The target is a putative bacterial tRNA (cytidine(34)-2'-O)-methyltransferase.

Target sequence: MSLNIVLFQPEIPQNTGNIARTCVLTNSKLHLIKPLGFSLDEKHLRRAGLDYWKYLDLTIYESYEELREKYKDSNFYFSTTHGNNFYTDVKYSDGDFIVFGRESSGLPDEIRDSDPSKCIRVPMINTTTRSLNLSNTVAIVTYEALRQVGFPDMK

Starting minibinder sequence: QSPSARRDEMIFMAHFVLWGAREDEDASEEERERARRIAERILRFARNGDYEEFQRFMREERQ

The two are predicted to dock like this:
Amino acid sequence: MSLNIVLFQPEIPQNTGNIARTCVLTNSKLHLIKPLGFSLDEKHLRRAGLDYWKYLDLTIYESYEELREKYKDSNFYFSTTHGNNFYTDVKYSDGDFIVFGRESSGLPDEIRDSDPSKCIRVPMINTTTRSLNLSNTVAIVTYEALRQVGFPDMK
Amino acid sequence: QSPSARRDEMIFMAHFVLWGAREDEDASEEERERARRIAERILRFARNGDYEEFQRFMREERQ
């Protein structure tokens, strides 16, 4: 099973890094839609790395429309707190795309509203101040999709 | 895919190498130094626009 995780204009580098690690360990592909809300030119090169970096399958796009044109025939889900479906209510298949929005403002209305039946959410208790961290939401949805297909080749 | 997006992919990969090491408490100094060399090499590809060489490097590392 290989999922396509899409981050729309991610803002917080630690979240993107955590998500990339999740993608490596789940055999998922990572797609980033520019602009990125963090500078790639900043000096963050302070520590040694790990040997799993080479398995990251990463693609960066100038726009969401570029990705959609390339994968116009693929099945897309949209993670949004406005979604009517719980993330567990839909069936995930190999090669599906799951689109996650900006940390501060979520997905633009035009993306979110493009197919309301494909919007999914992770349910939470009703609080007015916080929602789940983006990297946690990605991990939860990714592992539900993997659970549905029996964790192929995973131990 | 634009040349700018390709350069950003290479730069992101270099950051990912170094960021991943930041999360690994058990990494040895030798592993950390290797990661710095890998990140430096990837950044050279980015500066030179050598995307095809970057892709070759990645395939070789995966073997």

All structures and binding effects here are computed rather than measured, and they may be mistaken.

## Trial 1: Positions 1 and 8

The variant with Gln1 to Phe at the N-terminus and Asp8 to Arg in helix 1 has lower predicted affinity than the starting design, which remains the parent sequence. In the parent, Gln1 hydrogen bonds to the backbone of target Ile60, while Asp8 forms a salt bridge with target Lys34 and rests against Leu40. The variant cannot be placed reliably on the target. Arginine might repel Lys34, but either change could be responsible.

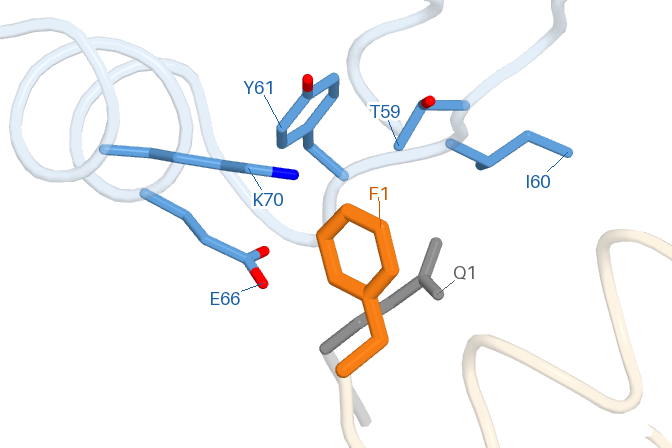
Gln1 to Phe, with the old side chain gray, the new one orange, and target residues including Thr59, Ile60 and Tyr61 blue. Throughout, dashed lines are the polar contacts of just the one model drawn; the text goes by what most predictions agree on, which may be fewer bonds.

## Trial 2: Positions 9 and 19

With Glu9 to Tyr and Trp19 to Gln, both in helix 1, predicted binding weakens, and the parent sequence stays. Glu9 lies against target Thr59 and Ile60 and hydrogen bonds to the Ile60 backbone, whereas Trp19 has no consistent partner. The variant's binding geometry is too uncertain for its contacts to explain the loss.

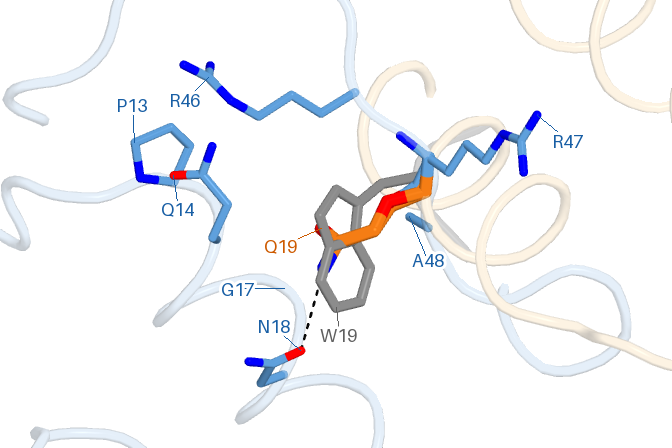
Trp19 to Gln, with target residues including Gln14, Asn18 and Arg47.

## Trial 3: Positions 8 and 14

Compared with the parent sequence, the binder carrying Asp8 to Ile and Ala14 to Met in helix 1 shows a predicted loss of affinity and is set aside. Ala14 has no stable target contact, and the variant yields no dependable model of the complex. Isoleucine, like arginine earlier, cannot form a salt bridge with target Lys34. This suggests that Asp8 matters, although neither trial changes it alone.

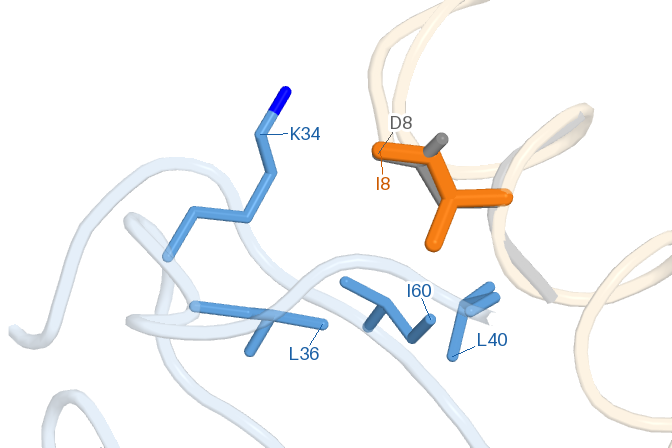
Asp8 to Ile, with target Lys34, Leu36, Leu40 and Ile60.

## Trial 4: Position 19

With Trp19 to Gly in helix 1, the binder is predicted to hold the target more firmly, and this becomes the parent sequence. Tryptophan has no lasting contact, and glycine only grazes target Arg47. Binder Phe12 gains contact with target Ala20, while binder His15 loses its hydrogen bond to the target Leu40 backbone and binder Phe57 leaves target Trp53.

Glycine usually destabilizes a helix, so shedding an awkward, bulky ring may outweigh that cost. The earlier glutamine was also smaller, but came with a second change.

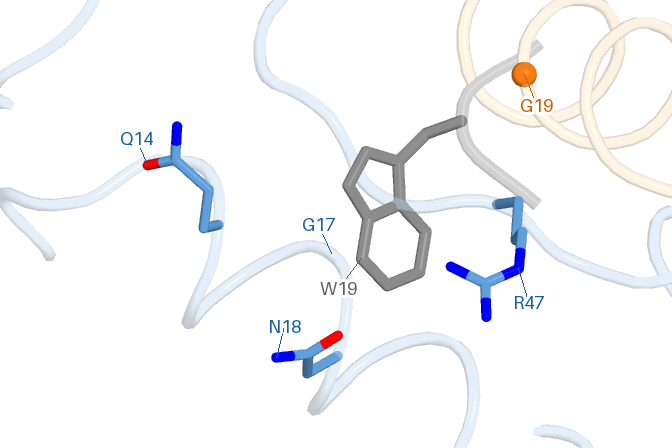
Trp19 to Gly, with target Gln14, Gly17, Asn18 and Arg47.

## Trial 5: Positions 20 and 61

The changes are Gly20 to Ile in helix 1 and Glu61 to Val in helix 3. Predicted affinity worsens, and neither is kept. Where Gly20 only skims the surface, Ile20 packs against target Arg47, Gly49, Leu50 and Trp53. Val61 retains the packing and backbone hydrogen bond with target Lys54 but loses Trp53. Added contact does not guarantee a gain: isoleucine may crowd the site, or valine may suit its helix poorly.

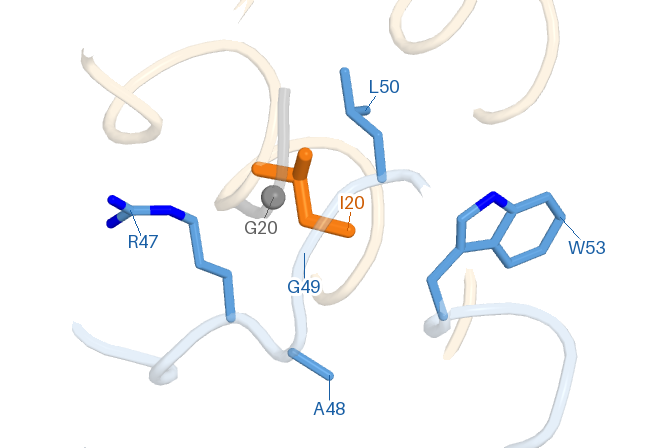
Gly20 to Ile, with target residues including Arg47, Leu50 and Trp53.

## Trial 6: Positions 5 and 16

Applied together in helix 1, Ala5 to Ser and Phe16 to Met are predicted to benefit binding, and both join the parent sequence. Ser5 keeps alanine's contact with target Ile60 and adds a hydrogen bond to Glu62. Met16 keeps target Ala48 and Leu56, gains Arg47, and gives up Ala20, Val24 and Trp53. The new hydroxyl or methionine's flexibility could account for the gain, and this trial cannot separate them.

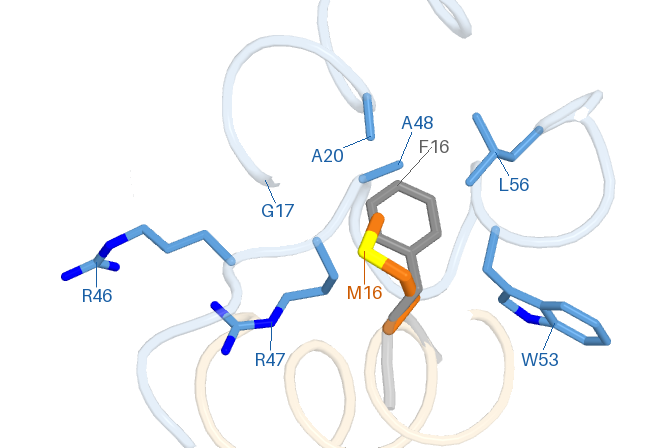
Phe16 to Met, with target residues including Ala20, Ala48, Trp53 and Leu56.

## Trial 7: Positions 17 and 26

For the variant with Val17 to Leu in helix 1 and Asp26 to Asn in the following loop, computed affinity increases. Both changes carry forward. Leu17 contacts target Trp53 as valine does, and binder Ile42 now reaches that ring while binder Glu61 leaves it. Position 26 has no regular partner in either form. Leucine may improve the fit around Trp53 or stabilize the helix, though Asn26 could contribute indirectly.

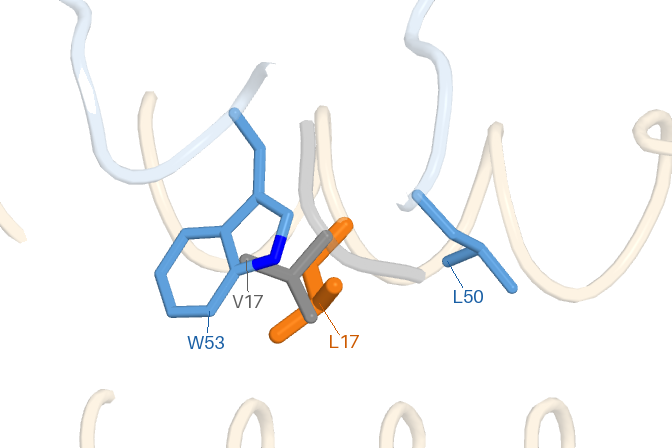
Val17 to Leu, with target Leu50 and Trp53.

## Trial 8: Position 23

With Glu23 to Asp at the end of helix 1, predicted binding holds about steady, and the parent sequence is retained. Glu23 packs against target Arg46 and forms a salt bridge with it, whereas the shorter aspartate hardly reaches it. Binder Asp24 also loses contact with target Leu50. The salt bridge may contribute little, as is common when water competes for the charges.

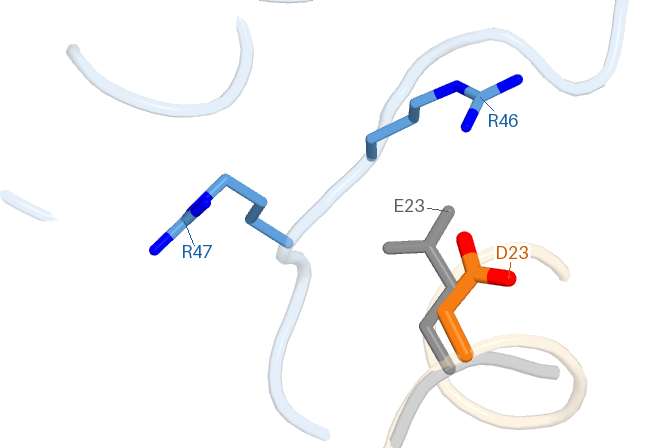
Glu23 to Asp, with target Arg46 and Arg47.

## Trial 9: Positions 9 and 22

Relative to the parent sequence, the binder carrying Glu9 to Val and Arg22 to Glu in helix 1 shows a predicted gain in affinity. Both are adopted. Val9 preserves packing against target Leu58, Thr59 and Ile60. Glutamate's hydrogen bond to the Ile60 backbone disappears, but binder Ser5 now makes one, and binder Met16 reaches target Trp53.

Arg22 hydrogen bonds to the backbone of target Lys43 but sits near the positive target Arg46. Glu22 instead forms a salt bridge with Lys43. Better charge matching plausibly helps, although its share of the gain is unknown.

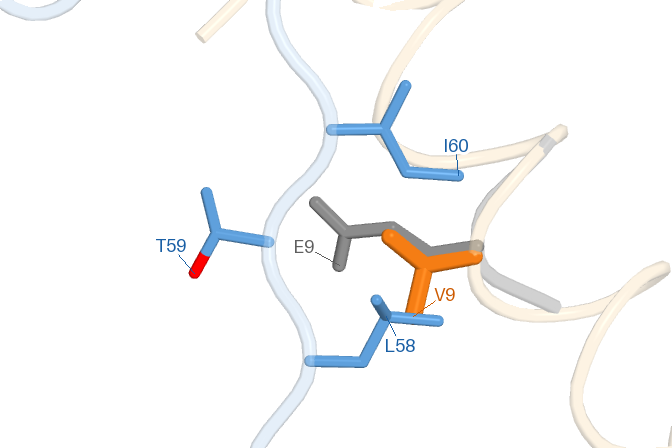
Glu9 to Val, with target Leu58, Thr59 and Ile60.

## Trial 10: Positions 15 and 42

With His15 to Asn in helix 1 and Ile42 to Phe in helix 2, the binder is expected to hold the target about as firmly, so the parent sequence stands. His15 touches target Leu40 and Asp41, while Asn15 keeps Asp41 and hydrogen bonds to Arg46. Phe42 meets target Trp53 just as isoleucine does. Both positions seem tolerant, unless opposing effects cancel.

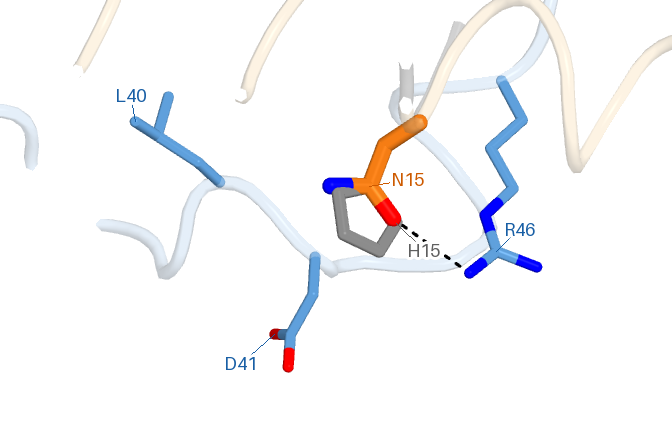
His15 to Asn, with target Leu40, Asp41 and Arg46.

## Trial 11: Positions 5 and 22

Here helix 1 receives Ser5 to Ile and Glu22 to Asp. Predicted affinity worsens sharply, and both are discarded. Ile5 touches target Ile60 and Glu62 but lacks serine's hydrogen bonds to them, and Asp22 loses the packing and salt bridge with target Lys43. Binder Ser2 and Ser4 also lose their hydrogen bonds to target Glu62 and Lys34, respectively. Bulk at position 5 may disrupt this polar network, and aspartate may be too short for Lys43.

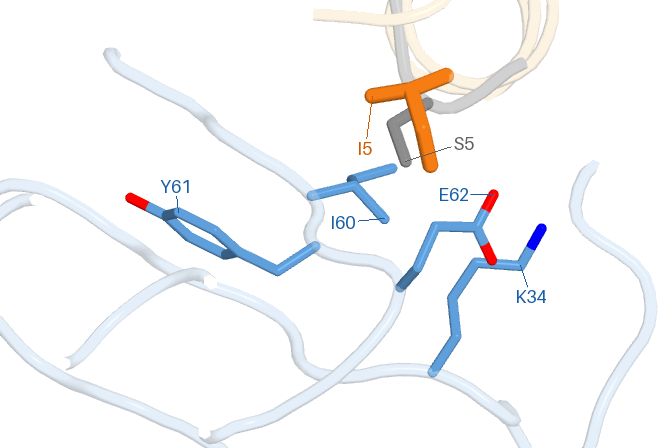
Ser5 to Ile, with target Lys34, Ile60, Tyr61 and Glu62.

## Trial 12: Position 15

Applied alone, His15 to Asn is predicted to be roughly neutral for binding and is not adopted. Asn15 again keeps target Asp41, this time trading histidine's packing against Leu40 for a hydrogen bond to its backbone. Asparagine finds different partners in different models without a clear benefit, suggesting that neither bond is decisive.

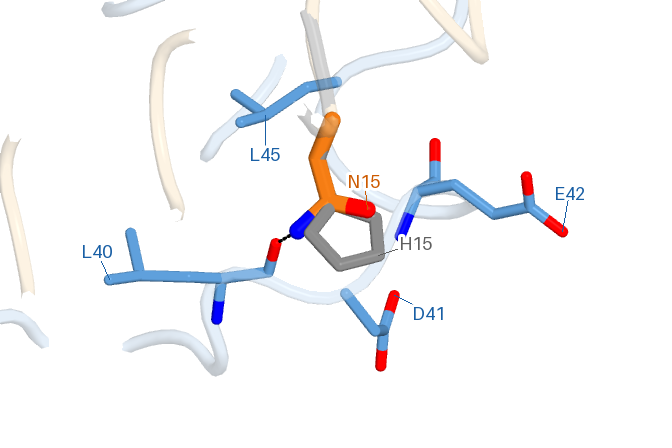
His15 to Asn, with target Leu40, Asp41, Glu42 and Leu45.

## Trial 13: Position 23

Made from the current parent sequence, the Glu23 to Asp variant roughly maintains its predicted affinity. Glu23 stays. Aspartate again gives up the salt bridge with target Arg46 and only brushes Arg46 and Arg47. The bridge therefore appears dispensable with either arginine or glutamate at neighboring binder position 22.

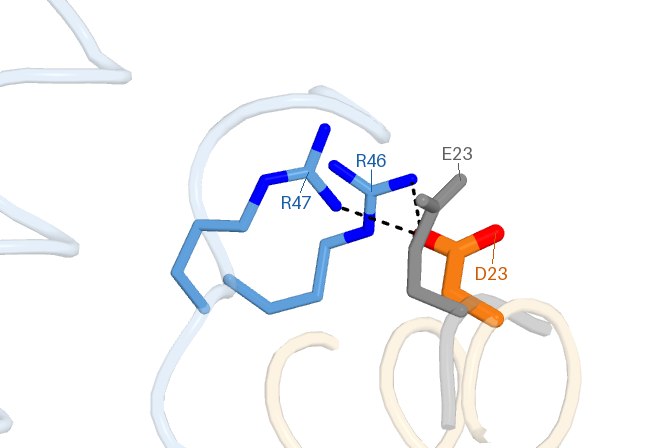
Glu23 to Asp, with target Arg46 and Arg47.

## Trial 14: Positions 4 and 23

With Ser4 to Lys and Glu23 to Phe, at opposite ends of helix 1, modelled binding weakens, and neither is kept. Lys4 replaces a hydrogen bond to target Lys34 with a nearby like charge. Phe23 still lies against target Arg46 but cannot form a salt bridge. Binder Gln1 also loses its hydrogen bond to target Ile60. Since losing the bridge was tolerated before, repulsion at position 4 is a reasonable suspect, though phenylalanine may carry its own cost.

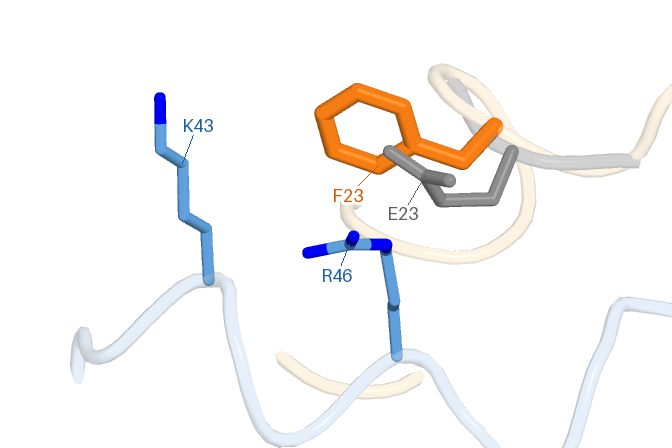
Glu23 to Phe, with target Lys43 and Arg46.

## Trial 15: Position 31

Against the parent sequence, the binder carrying Glu31 to Gln in helix 2 shows essentially no change in predicted affinity, and the parent stays. Glu31 has no persistent target contact, and Gln31 only grazes target Leu50. Charge probably matters little at this peripheral position.

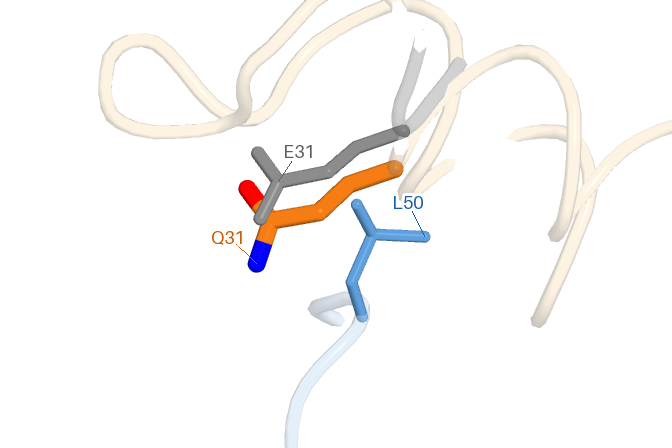
Glu31 to Gln, with target Leu50.

## Trial 16: Positions 11 and 23

With Ile11 to Leu and Glu23 to Asp in helix 1, the binder is predicted to grip the target about as firmly. Neither change carries forward. Leu11 preserves the hydrophobic contact with target Leu40, and here Asp23 does retain the salt bridge with target Arg46. Both substitutions conserve the side chain's chemistry, which likely explains the tolerance.

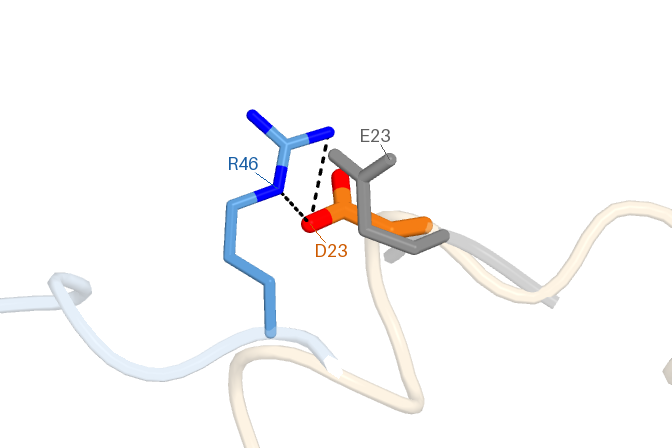
Glu23 to Asp, with target Arg46.

## Trial 17: Positions 9 and 21

This trial combines Val9 to Ile and Ala21 to Glu in helix 1. Predicted affinity falls steeply, and the parent sequence stands. Ile9 keeps target Thr59 and Ile60 but loses Leu58, while Glu21, like alanine, scarcely meets target Leu50. Binder Met16 loses target Trp53 and Leu56, although binder Glu23 gains a salt bridge with target Arg47. Either larger side chain might shift the helix and loosen its hydrophobic packing.

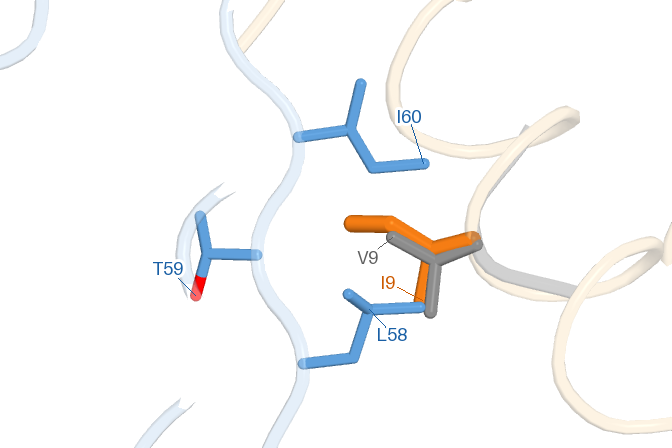
Val9 to Ile, with target Leu58, Thr59 and Ile60.

## Trial 18: Positions 61 and 62

Applied to helix 3, Glu61 to Asp and Arg62 to Asn are predicted to be highly detrimental to binding, and both are dropped. Glu61 makes a backbone hydrogen bond with target Lys54. Arg62 hydrogen bonds to the backbones of target Lys54 and Leu56 and rests against Lys54 and Tyr55. Neither shorter replacement sustains a target contact, and binder Met16 loses target Trp53. The pair seems to anchor the binder's C-terminal end.

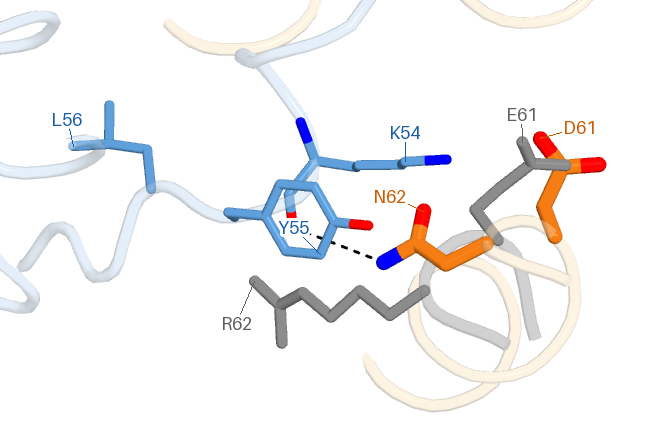
Glu61 to Asp and Arg62 to Asn, with target Lys54, Tyr55 and Leu56.

## Trial 19: Positions 35 and 62

For the variant with Ala35 to Gln in helix 2 and Arg62 to Trp in helix 3, computed affinity decreases greatly. The parent sequence is retained. Gln35 loses alanine's marginal contact with target Leu50. Trp62 packs against target Trp53 and Lys54 but lacks arginine's hydrogen bonds to the target backbone, and binder Ile38 and Met58 both leave Trp53. Both replacements of Arg62 accompany large losses, suggesting that its reach and hydrogen bond donors matter, although neither is tested alone.

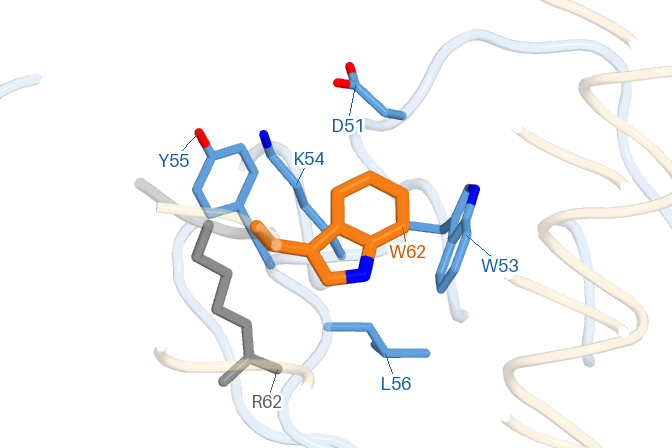
Arg62 to Trp, with target residues including Trp53, Lys54, Tyr55 and Leu56.

## The resulting design

The best design is the parent sequence established in trial 9, and it is predicted to bind far better than the start. It carries Ala5 to Ser, Glu9 to Val, Phe16 to Met, Val17 to Leu, Trp19 to Gly, Arg22 to Glu and Asp26 to Asn.

Final sequence: QSPSSRRDVMIFMAHMLLGGAEEDENASEEERERARRIAERILRFARNGDYEEFQRFMREERQ

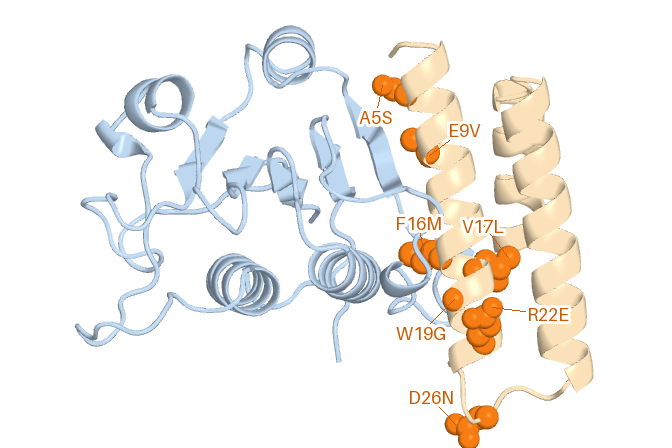
The final complex, with the target pale blue, the binder pale orange, and side chains that differ from the start as orange spheres.

## What this target wants from a binder

The predictions favor a closely fitted hydrophobic face on helix 1. Binder Val9 lies along target Leu58, Thr59 and Ile60, while binder Phe12, never varied, meets a patch including target Leu32, Leu40 and Leu56. Binder Met13, Met16, Leu17, Ile38, Ile42 and Met58 gather around target Trp53.

Around this core, the favored designs have small hydrogen bonding side chains at positions 2, 4 and 5, aspartate at 8 for target Lys34, and glutamate at 22 for target Lys43. Glu61 and Arg62 tie helix 3 to the target around Lys54. Glycine is preferred to tryptophan at 19, the only gain traced to a single change. Positions 11, 15, 31 and 42 tolerate the substitutions tried, and 23 accepts either acidic residue.

The predictions argue against positive charge facing target Lys34 or near Lys43 and Arg46, added bulk at binder positions 5, 9, 20 or 21, a shorter acid at 22, and replacing Arg62. Each of these cautions rests on paired changes, so the blame on any one position remains an inference.